A Three-Helix Minibinder on a Kinase-Like Protein, Step by Step

The target is a kinase-like protein from Sordariales, an order of fungi, and the binder is a minibinder of 63 residues. Every structure and every binding outcome below is computed rather than measured, and any of them could be wrong.

Target sequence: MASRAVTLSARLRDALVGLSNLHDKNIYHTDIKPSNIMMDTFKKSDGTIGLRNVQIIDLEEAARGAQHIPADIFSFGIVAIYVWLDRMIFYSDEANKAEDPSDIILRRHVSYFLNGIDDFHGFIEYHRGENDPLVNRFGGRLMSFSTEDKREPWTAWQPVDPQFTDLICRMTYLDPRRRITAREALQHPWFKE

Starting binder sequence: MREPNYAAIFLRLWRANKRRRRGKLTEEEAVRSFRQIMIEDGGADPDDYTIEEARENYRFWMA

Predicted starting complex, target first:
């Protein structure tokens, strides 16, 4: 039988092929989540697990707009963490009960996925610069961390396959212009193991 | 009451750190610049915010 790791990586690869095909047509999917990545399993004649019908469903939410394509890649990275590690990293009972949960989620975003001062600088440049309210909220959350209350950067999470760690980093850059494309991600070494 | 412009503070810090990475500043010069920016724009008290604390925070954020 194929290992769980091989099966899960193949599922993610096939979903990413589907996303790449949509992006090649300038179609983006605004609602990428685990339930939208459909796959069937079957037993091959050699005893290993095969996959078929891997696709992105719920195309009614799809829309045209190339500027939104990097957001799909970020969302795919979050789904990949869920599929691979069984963790919903932005889920919070506290946030779900809050009238405005965005500060809790934003602090986690900055805690996990800001890997370098150049990424945040690029994020500021991509948006409306220092006058953008969202940029200022990110900056405020970033400056709230200290040597006594540290970030939990994704790169420090253990145990995680280092190639998977690198792939997610490339999918989750804060600066959308740095973010890996679906086509480039398919060439990543993690999918070739 | 107005909140600090955190993005503007970060951009100023980032520009100073860029000079250090390009060899235009030593680490100590960059740390002194970092401390001064935090005093001027970040609300740090110059009598309490030591160079040692600034070095620790600089290394945490910028190095």
């Amino acid at each position: 039988m194929a290992s769980r790791a091989v099966t899960l990586s193949a599922r993610l690869r096939d979903a990413l092929v589907g996303l790449s095909n949509l992006h090649d047509k300038n179609i983006y999917h605004t609602d990428i989540k685990p339930s939208n990545i459909m796959m069937d399993t079957f037993k091959k004649s050699d005893g290993t697990i095969g996959l078929r019908n891997v696709q992105i469903i719920d195309l009614e939410e799809a829309a045209r707009g190339a500027q939104h394509i990097p957001a799909d890649i970020f969302s795919f990275g979050i789904v990949a963490i869920y599929v691979w590690l069984d963790r919903m990293i932005f889920y919070s009972d506290e946030a779900n009960k809050a009238e405005d949960p965005s500060d809790i989620i934003l602090r986690r975003h900055v805690s996990y996925f800001l890997n370098g001062i150049d990424d945040f600088h690029g994020f500021i440049e991509y948006h409306r610069g220092e006058n953008d309210p969202l940029v200022n909220r990110f900056g405020g959350r970033l400056m709230s961390f200290s040597t006594e209350d540290k970030r939990e950067p994704w790169t420090a999470w253990q145990p995680v396959d280092p190639q998977f760690t690198d792939l997610i980093c490339r999918m989750t850059y804060l600066d959308p212009r740095r973010r890996i494309t679906a086509r480039e991600a398919l060439q990543h070494p993690w999918f070739k193991e | 009451m107005r909140e600090p412009n955190y993005a503007a503070i970060f951009l100023r810090l980032w520009r100073a750190n860029k000079r250090r990475r390009r060899g235009k500043l030593t680490e100590e010069e960059a740390v002194r610049s970092f401390r001064q920016i935090m005093i001027e724009d970040g609300g740090a008290d110059p009598d309490d915010y030591t160079i040692e604390e600034a070095r620790e925070n600089y290394r945490f954020w910028m190095a």

In the starting model, the first helix of the binder does most of the work. Tyr6 lies against target Asn136, Gly139, Gly140 and Met143, and its backbone hydrogen-bonds to Asn136. Ala7 and Ala8 touch target Glu130. Phe10 fills a greasy patch made by target Ile117, Phe120, Ile124, Leu142 and Met143, with Leu11 beside it on Ile124. Trp14 rests on Ile117 and His121 and hydrogen-bonds to Asp118, which also forms a salt bridge with Arg21. From the third helix, Phe60 covers target Phe145, Ser146 and Lys150, Trp61 meets Leu142, and Met62 meets Ile117. This design is the first template; a mutation is carried forward only when it is predicted to improve on the template of its step.

The first step combines A7L and L11S, both on helix 1. Annotation for A7L with L11S: predicted to be affinity-neutral. The template stays as it was. Ala7 touches only target Glu130, whereas Leu7 reaches Val135 and Asn136 and adds a backbone hydrogen bond to Asn136. Leu11 gives up its contact with Ile124, and Ser11 hydrogen-bonds to target Arg128 instead. Perhaps the greasy contact gained at one position offsets the one lost at the other, but the pair cannot show this.

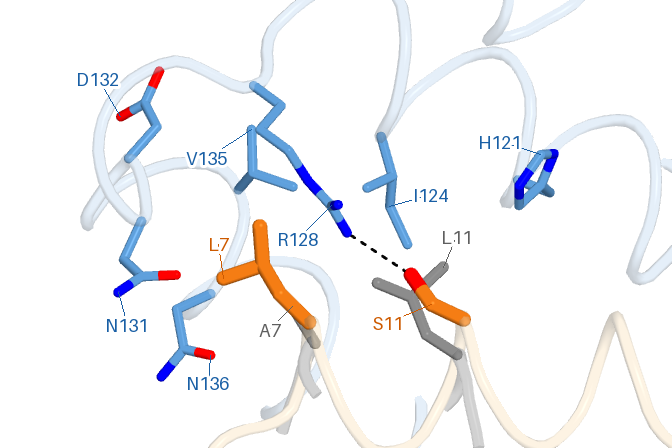
Close-up of A7L and L11S, with the old side chains in gray, the new ones in orange and target residues, including Ile124, Arg128, Val135 and Asn136, in blue. Here and below, any dashes link polar atoms that lie close in one sampled model; the text counts only contacts that most of the models share.

The second step tries A7E alone. My guess is that A7E leaves predicted binding unchanged, so the template stands. Glu7 loses the contact with target Glu130 and touches Ile124 and Val135 instead. One likely reason for the lack of gain is that an acidic side chain has little to offer two greasy residues.

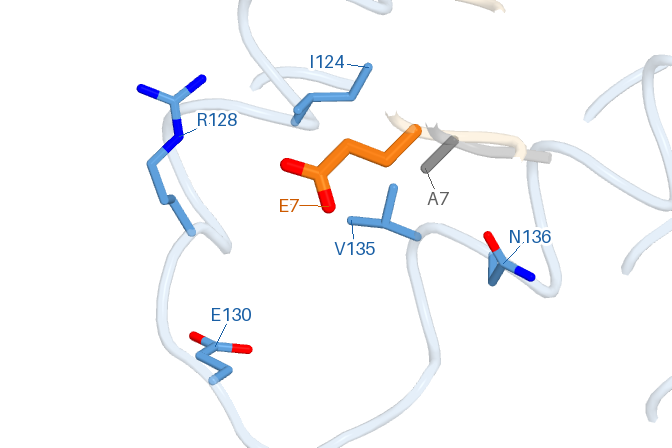
Close-up of A7E, with target residues Ile124, Arg128, Glu130, Val135 and Asn136.

The third step is L11I, a change of shape with almost no change in size or greasiness. Here's my read on L11I: probably no real difference in predicted affinity. The template is kept. Ile11 still rests on target Ile124, as Leu11 does, which fits the flat result.

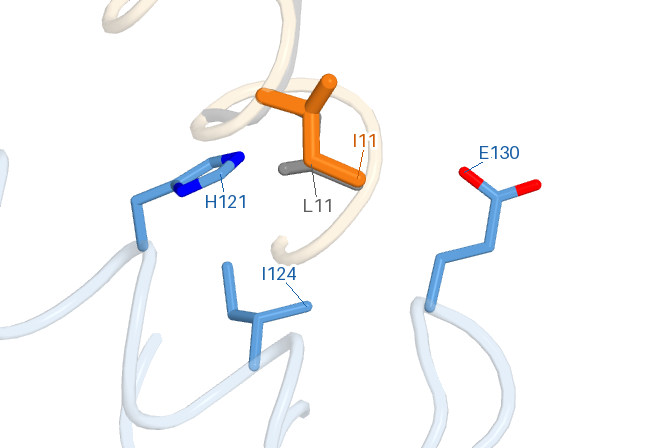
Close-up of L11I, with target residues His121, Ile124 and Glu130.

The fourth step pairs L11K with W14L, two neighbors on the same face of helix 1. With L11K and W14L, the association of this binder with the target seems to deteriorate in the prediction, and the template is unchanged. The model does not settle on a reliable placement for either new side chain, so there are no new contacts to read. What is at stake is clearer: Leu11 on target Ile124, and Trp14 on Ile117 and His121 with its hydrogen bond to Asp118. Leucine cannot make that side-chain hydrogen bond, and lysine brings charge to a greasy spot; either could contribute.

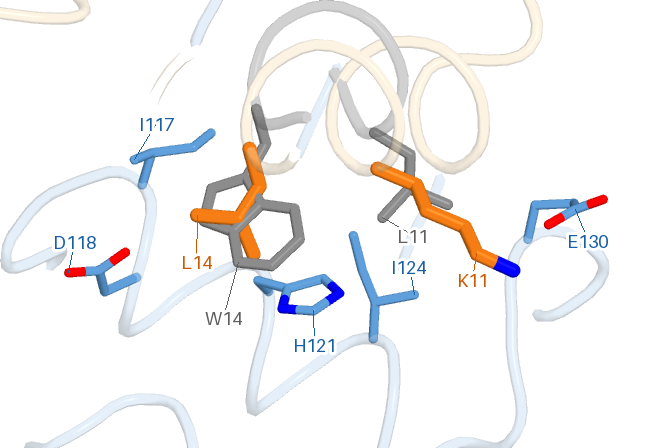
Close-up of W14L and L11K, with target residues Ile117, Asp118, His121, Ile124 and Glu130.

The fifth step moves to helix 3 with W61Q. Annotation for W61Q: predicted to be affinity-enhancing. The mutation is carried forward into a new template. Trp61 lies against target Leu142, while the side chain of Gln61 hydrogen-bonds to that residue's backbone. A polar side chain probably suits this spot better than a large aromatic one.

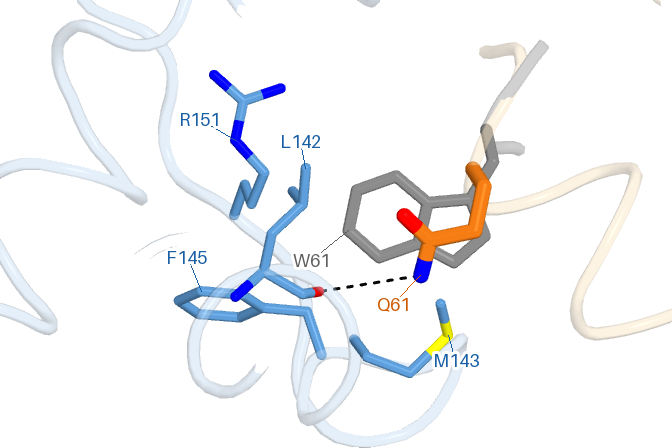
Close-up of W61Q, with target residues Leu142, Met143, Phe145 and Arg151.

The sixth step, made on the template with Gln61, is Y6W. My guess is that Y6W strengthens binding, as predicted, and Trp6 joins the template. Trp6 keeps Gly139, Gly140 and Met143 but loses both the packing on Asn136 and the backbone hydrogen bond to it. Nearby, Ala7 gains target Val135, while Phe10 loses Met143. The broader aromatic surface may help, though the contact list alone does not account for the gain.

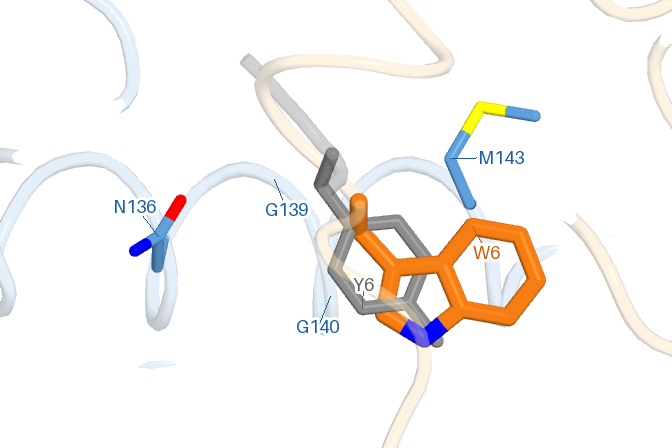
Close-up of Y6W, with target residues Asn136, Gly139, Gly140 and Met143.

The seventh step returns to position 7 with A7L, now alone and beside Trp6. Here's my read on A7L: probably a loss in predicted affinity, so Ala7 remains. Leu7 keeps target Glu130 and Val135, adds Ile124 and gains a backbone hydrogen bond to Asn136; the only contact lost is that of Ala8 with Glu130. The contacts do not explain the drop. Leucine's extra bulk may carry a cost they do not show.

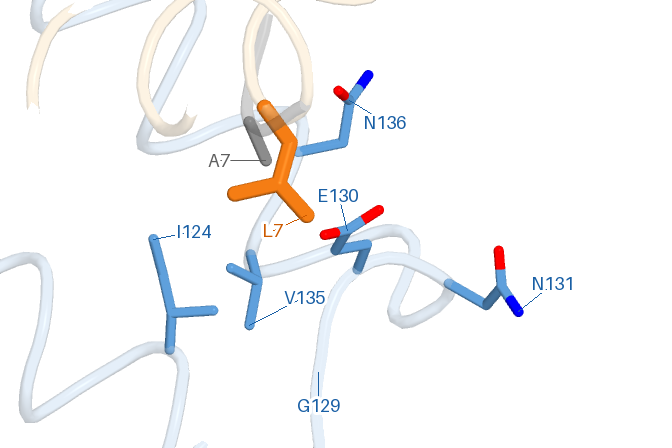
Close-up of A7L, with target residues Ile124, Gly129, Glu130, Asn131, Val135 and Asn136.

The eighth step combines A8I on helix 1 with F60M on helix 3. With A8I and F60M, the association of this binder with the target seems to deteriorate, again by prediction, and neither mutation is kept. Ile8 touches target Glu130 just as Ala8 does. Met60 holds Phe145 and Ser146 but gives up Thr147 and Lys150, and Ala7 loses Val135. The lost contacts may matter, but the two mutations cannot be separated.

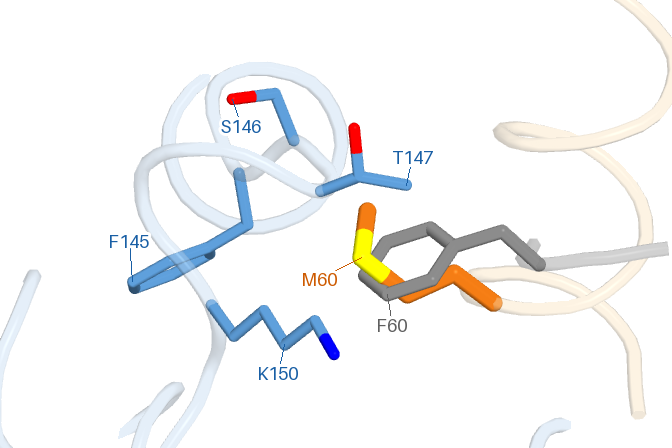
Close-up of F60M, with target residues Phe145, Ser146, Thr147 and Lys150.

The ninth step pairs W14I with F60R. Annotation for W14I with F60R: predicted to be affinity-neutral. The template stays. Ile14 keeps target Ile117 and His121 but loses the hydrogen bond to Asp118. Arg60 holds Phe145 and Ser146, and its side chain hydrogen-bonds to the backbone of Phe145. Pro4 also gains a backbone hydrogen bond to Asn136, while Phe10 trades His121 and Ile124 for Gly139. New polar contacts may make up for the lost one.

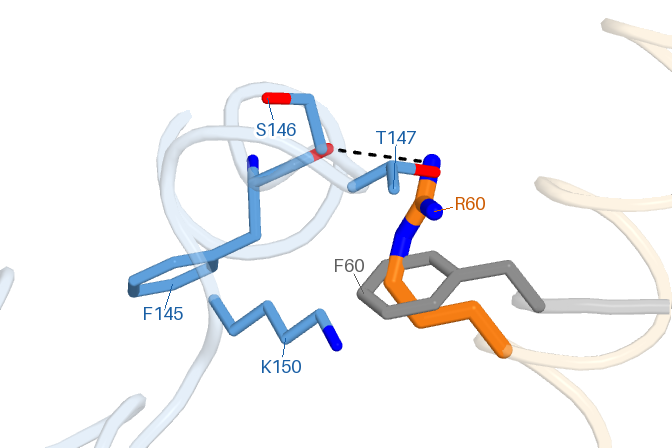
Close-up of F60R, with target residues Phe145, Ser146, Thr147 and Lys150.

The tenth step is W14Y, one aromatic for another. My guess is that W14Y leaves binding unchanged in the prediction, and Trp14 stays in the template. Tyr14 still touches target Ile117 and His121, still hydrogen-bonds to Asp118, and packs against Asp118 as well. Both side chains are aromatic and can hydrogen-bond, which probably explains why they are interchangeable here.

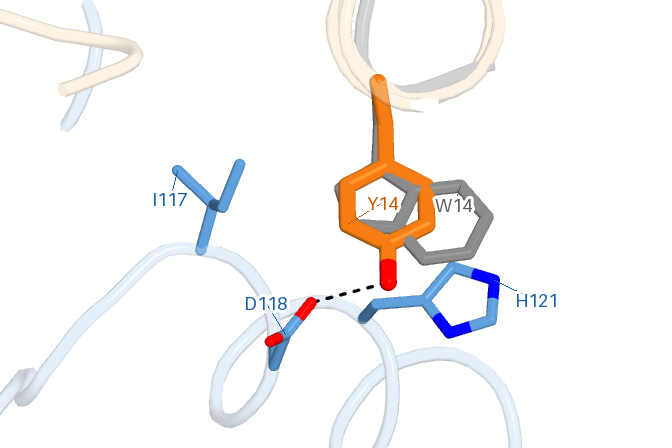
Close-up of W14Y, with target residues Ile117, Asp118 and His121.

The eleventh step combines A7P with R21L. Here's my read on A7P with R21L: probably a loss in predicted affinity. The template does not change. Pro7 touches more of the target than Ala7 does, adding Ile124 and Asn136 to Glu130 and Val135. Leu21, however, has no lasting contact, and the salt bridge from Arg21 to Asp118 is gone. Binder Lys18 forms a salt bridge with Asp118 instead. Losing the positive charge at position 21 may hurt, but proline could be responsible too.

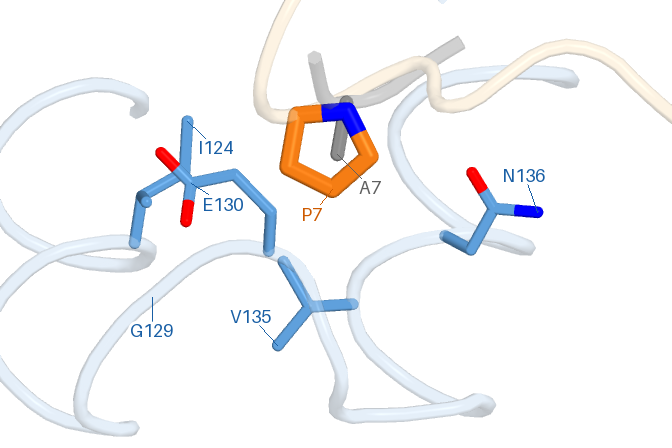
Close-up of A7P, with target residues Ile124, Gly129, Glu130, Val135 and Asn136.

The twelfth step tests A7R by itself. With A7R, the association of this binder with the target seems to deteriorate, as far as the prediction goes, and Ala7 is retained. Arg7 gains Ile124, a salt bridge with target Asp132 and a backbone hydrogen bond to Asn136, but loses Glu130, which Ala8 and Leu11 lose as well. The new salt bridge does not rescue the design. A long, charged side chain may simply be a poor match for a spot lined by Ile124 and Val135.

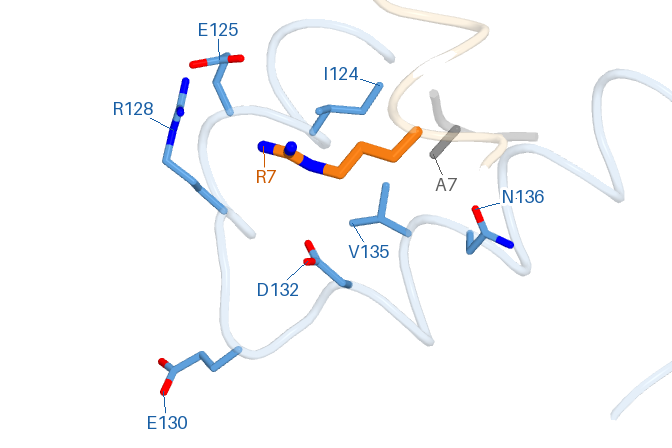
Close-up of A7R, with target residues Ile124, Glu125, Arg128, Glu130, Asp132, Val135 and Asn136.

The thirteenth step joins A7V and F60V. Annotation for A7V with F60V: predicted to be affinity-enhancing. Both valines enter the template. Val7 touches target Ile124, Glu130, Val135 and Asn136, and its backbone hydrogen-bonds to Asn136. Val60 keeps Phe145, Ser146 and Thr147, losing only Lys150. Trp6 and Pro4 now also hydrogen-bond to Asn136 through their backbones. Valine is greasy but smaller than leucine, which may suit position 7, though the gain belongs to the pair.

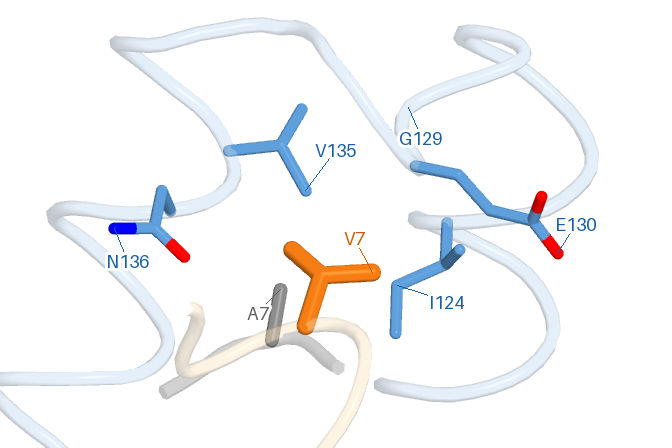
Close-up of A7V, with target residues Ile124, Gly129, Glu130, Val135 and Asn136.

The fourteenth step brings tyrosine back at position 6 with W6Y and adds E56D on helix 3. My guess is that W6Y with E56D strengthens predicted binding, and both are carried forward. Tyr6 keeps the backbone hydrogen bond to Asn136 and the packing on Asn136, Gly139 and Met143, and adds Gly140. Asp56 touches target Thr147, as Glu56 does. Tyrosine is smaller than tryptophan and may fit better now that its neighbors have changed, but neither mutation is tested alone.

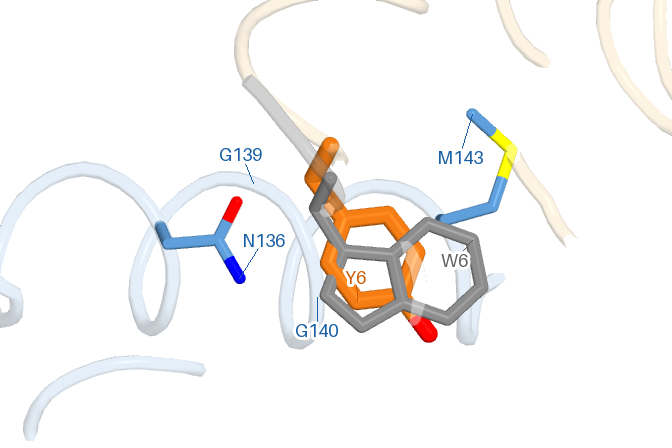
Close-up of W6Y, with target residues Asn136, Gly139, Gly140 and Met143.

The fifteenth step pairs L13V with W14Q. Here's my read on L13V with W14Q: probably a large loss in affinity, by prediction. The template stands. Neither new side chain has a reliable modelled placement. In the template, Leu13 rests on target Ile117, and Trp14 covers Ile117, Asp118 and His121 while hydrogen-bonding to Asp118. Glutamine is polar but not aromatic, so losing the ring is a plausible cause, with L13V a possible contributor.

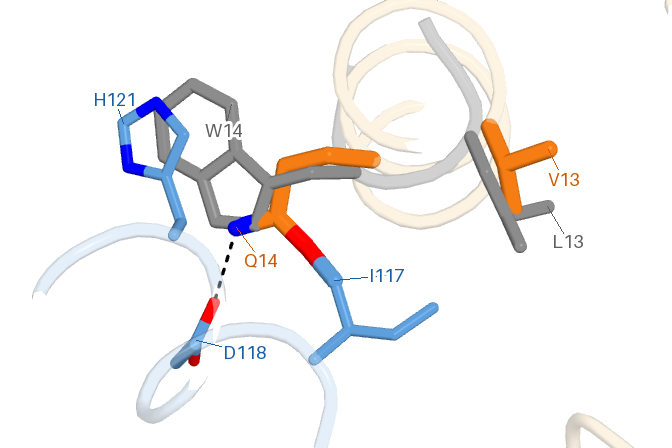
Close-up of W14Q and L13V, with target residues Ile117, Asp118 and His121.

The overall best is therefore the template from the fourteenth step, predicted to bind far better than the start. It differs by A7V, E56D, F60V and W61Q, with Tyr6 as it was at the beginning.

Final binder sequence: MREPNYVAIFLRLWRANKRRRRGKLTEEEAVRSFRQIMIEDGGADPDDYTIEEARDNYRVQMA

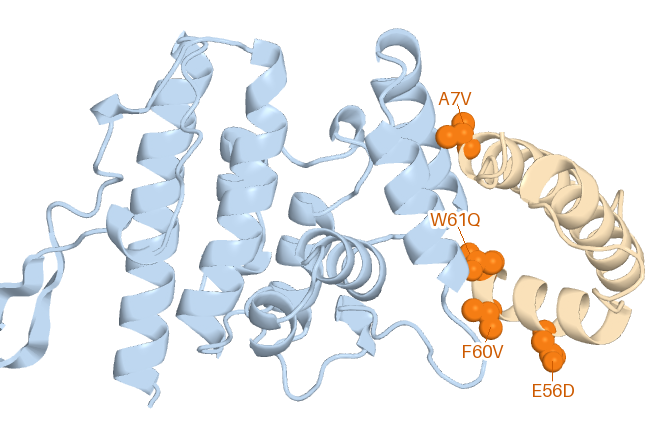
The whole final complex, with the target in pale blue, the binder in pale orange and the side chains that differ from the start as orange spheres.

What does this target want from a binder? The predictions favor a mostly greasy first helix with a few polar anchors. Position 6 calls for an aromatic: tryptophan and tyrosine each appear in a predicted gain, in different surroundings. Position 7 favors a modest greasy side chain such as valine, on the evidence of a paired step; leucine and arginine alone are predicted to hurt beside Trp6, and glutamate brings nothing to the start. Phe10, never varied, holds the central greasy patch. Position 11 accepts leucine or isoleucine, and lysine is best avoided, though it was tried only alongside W14L.

Position 14 is best kept aromatic, with a hydrogen bond to target Asp118. Tryptophan and tyrosine look equivalent; isoleucine is tolerated alongside F60R, while leucine and glutamine appear only in losing pairs. Arg21 is worth keeping for its salt bridge with Asp118, though its removal was tested only with A7P. On helix 3, glutamine at position 61 has the clearest support, since it was tested alone. Valine at position 60 and aspartate at position 56 come from winning pairs, so their own shares remain open. The broader caution is that more contacts do not guarantee a better prediction, as leucine and arginine at position 7 both show.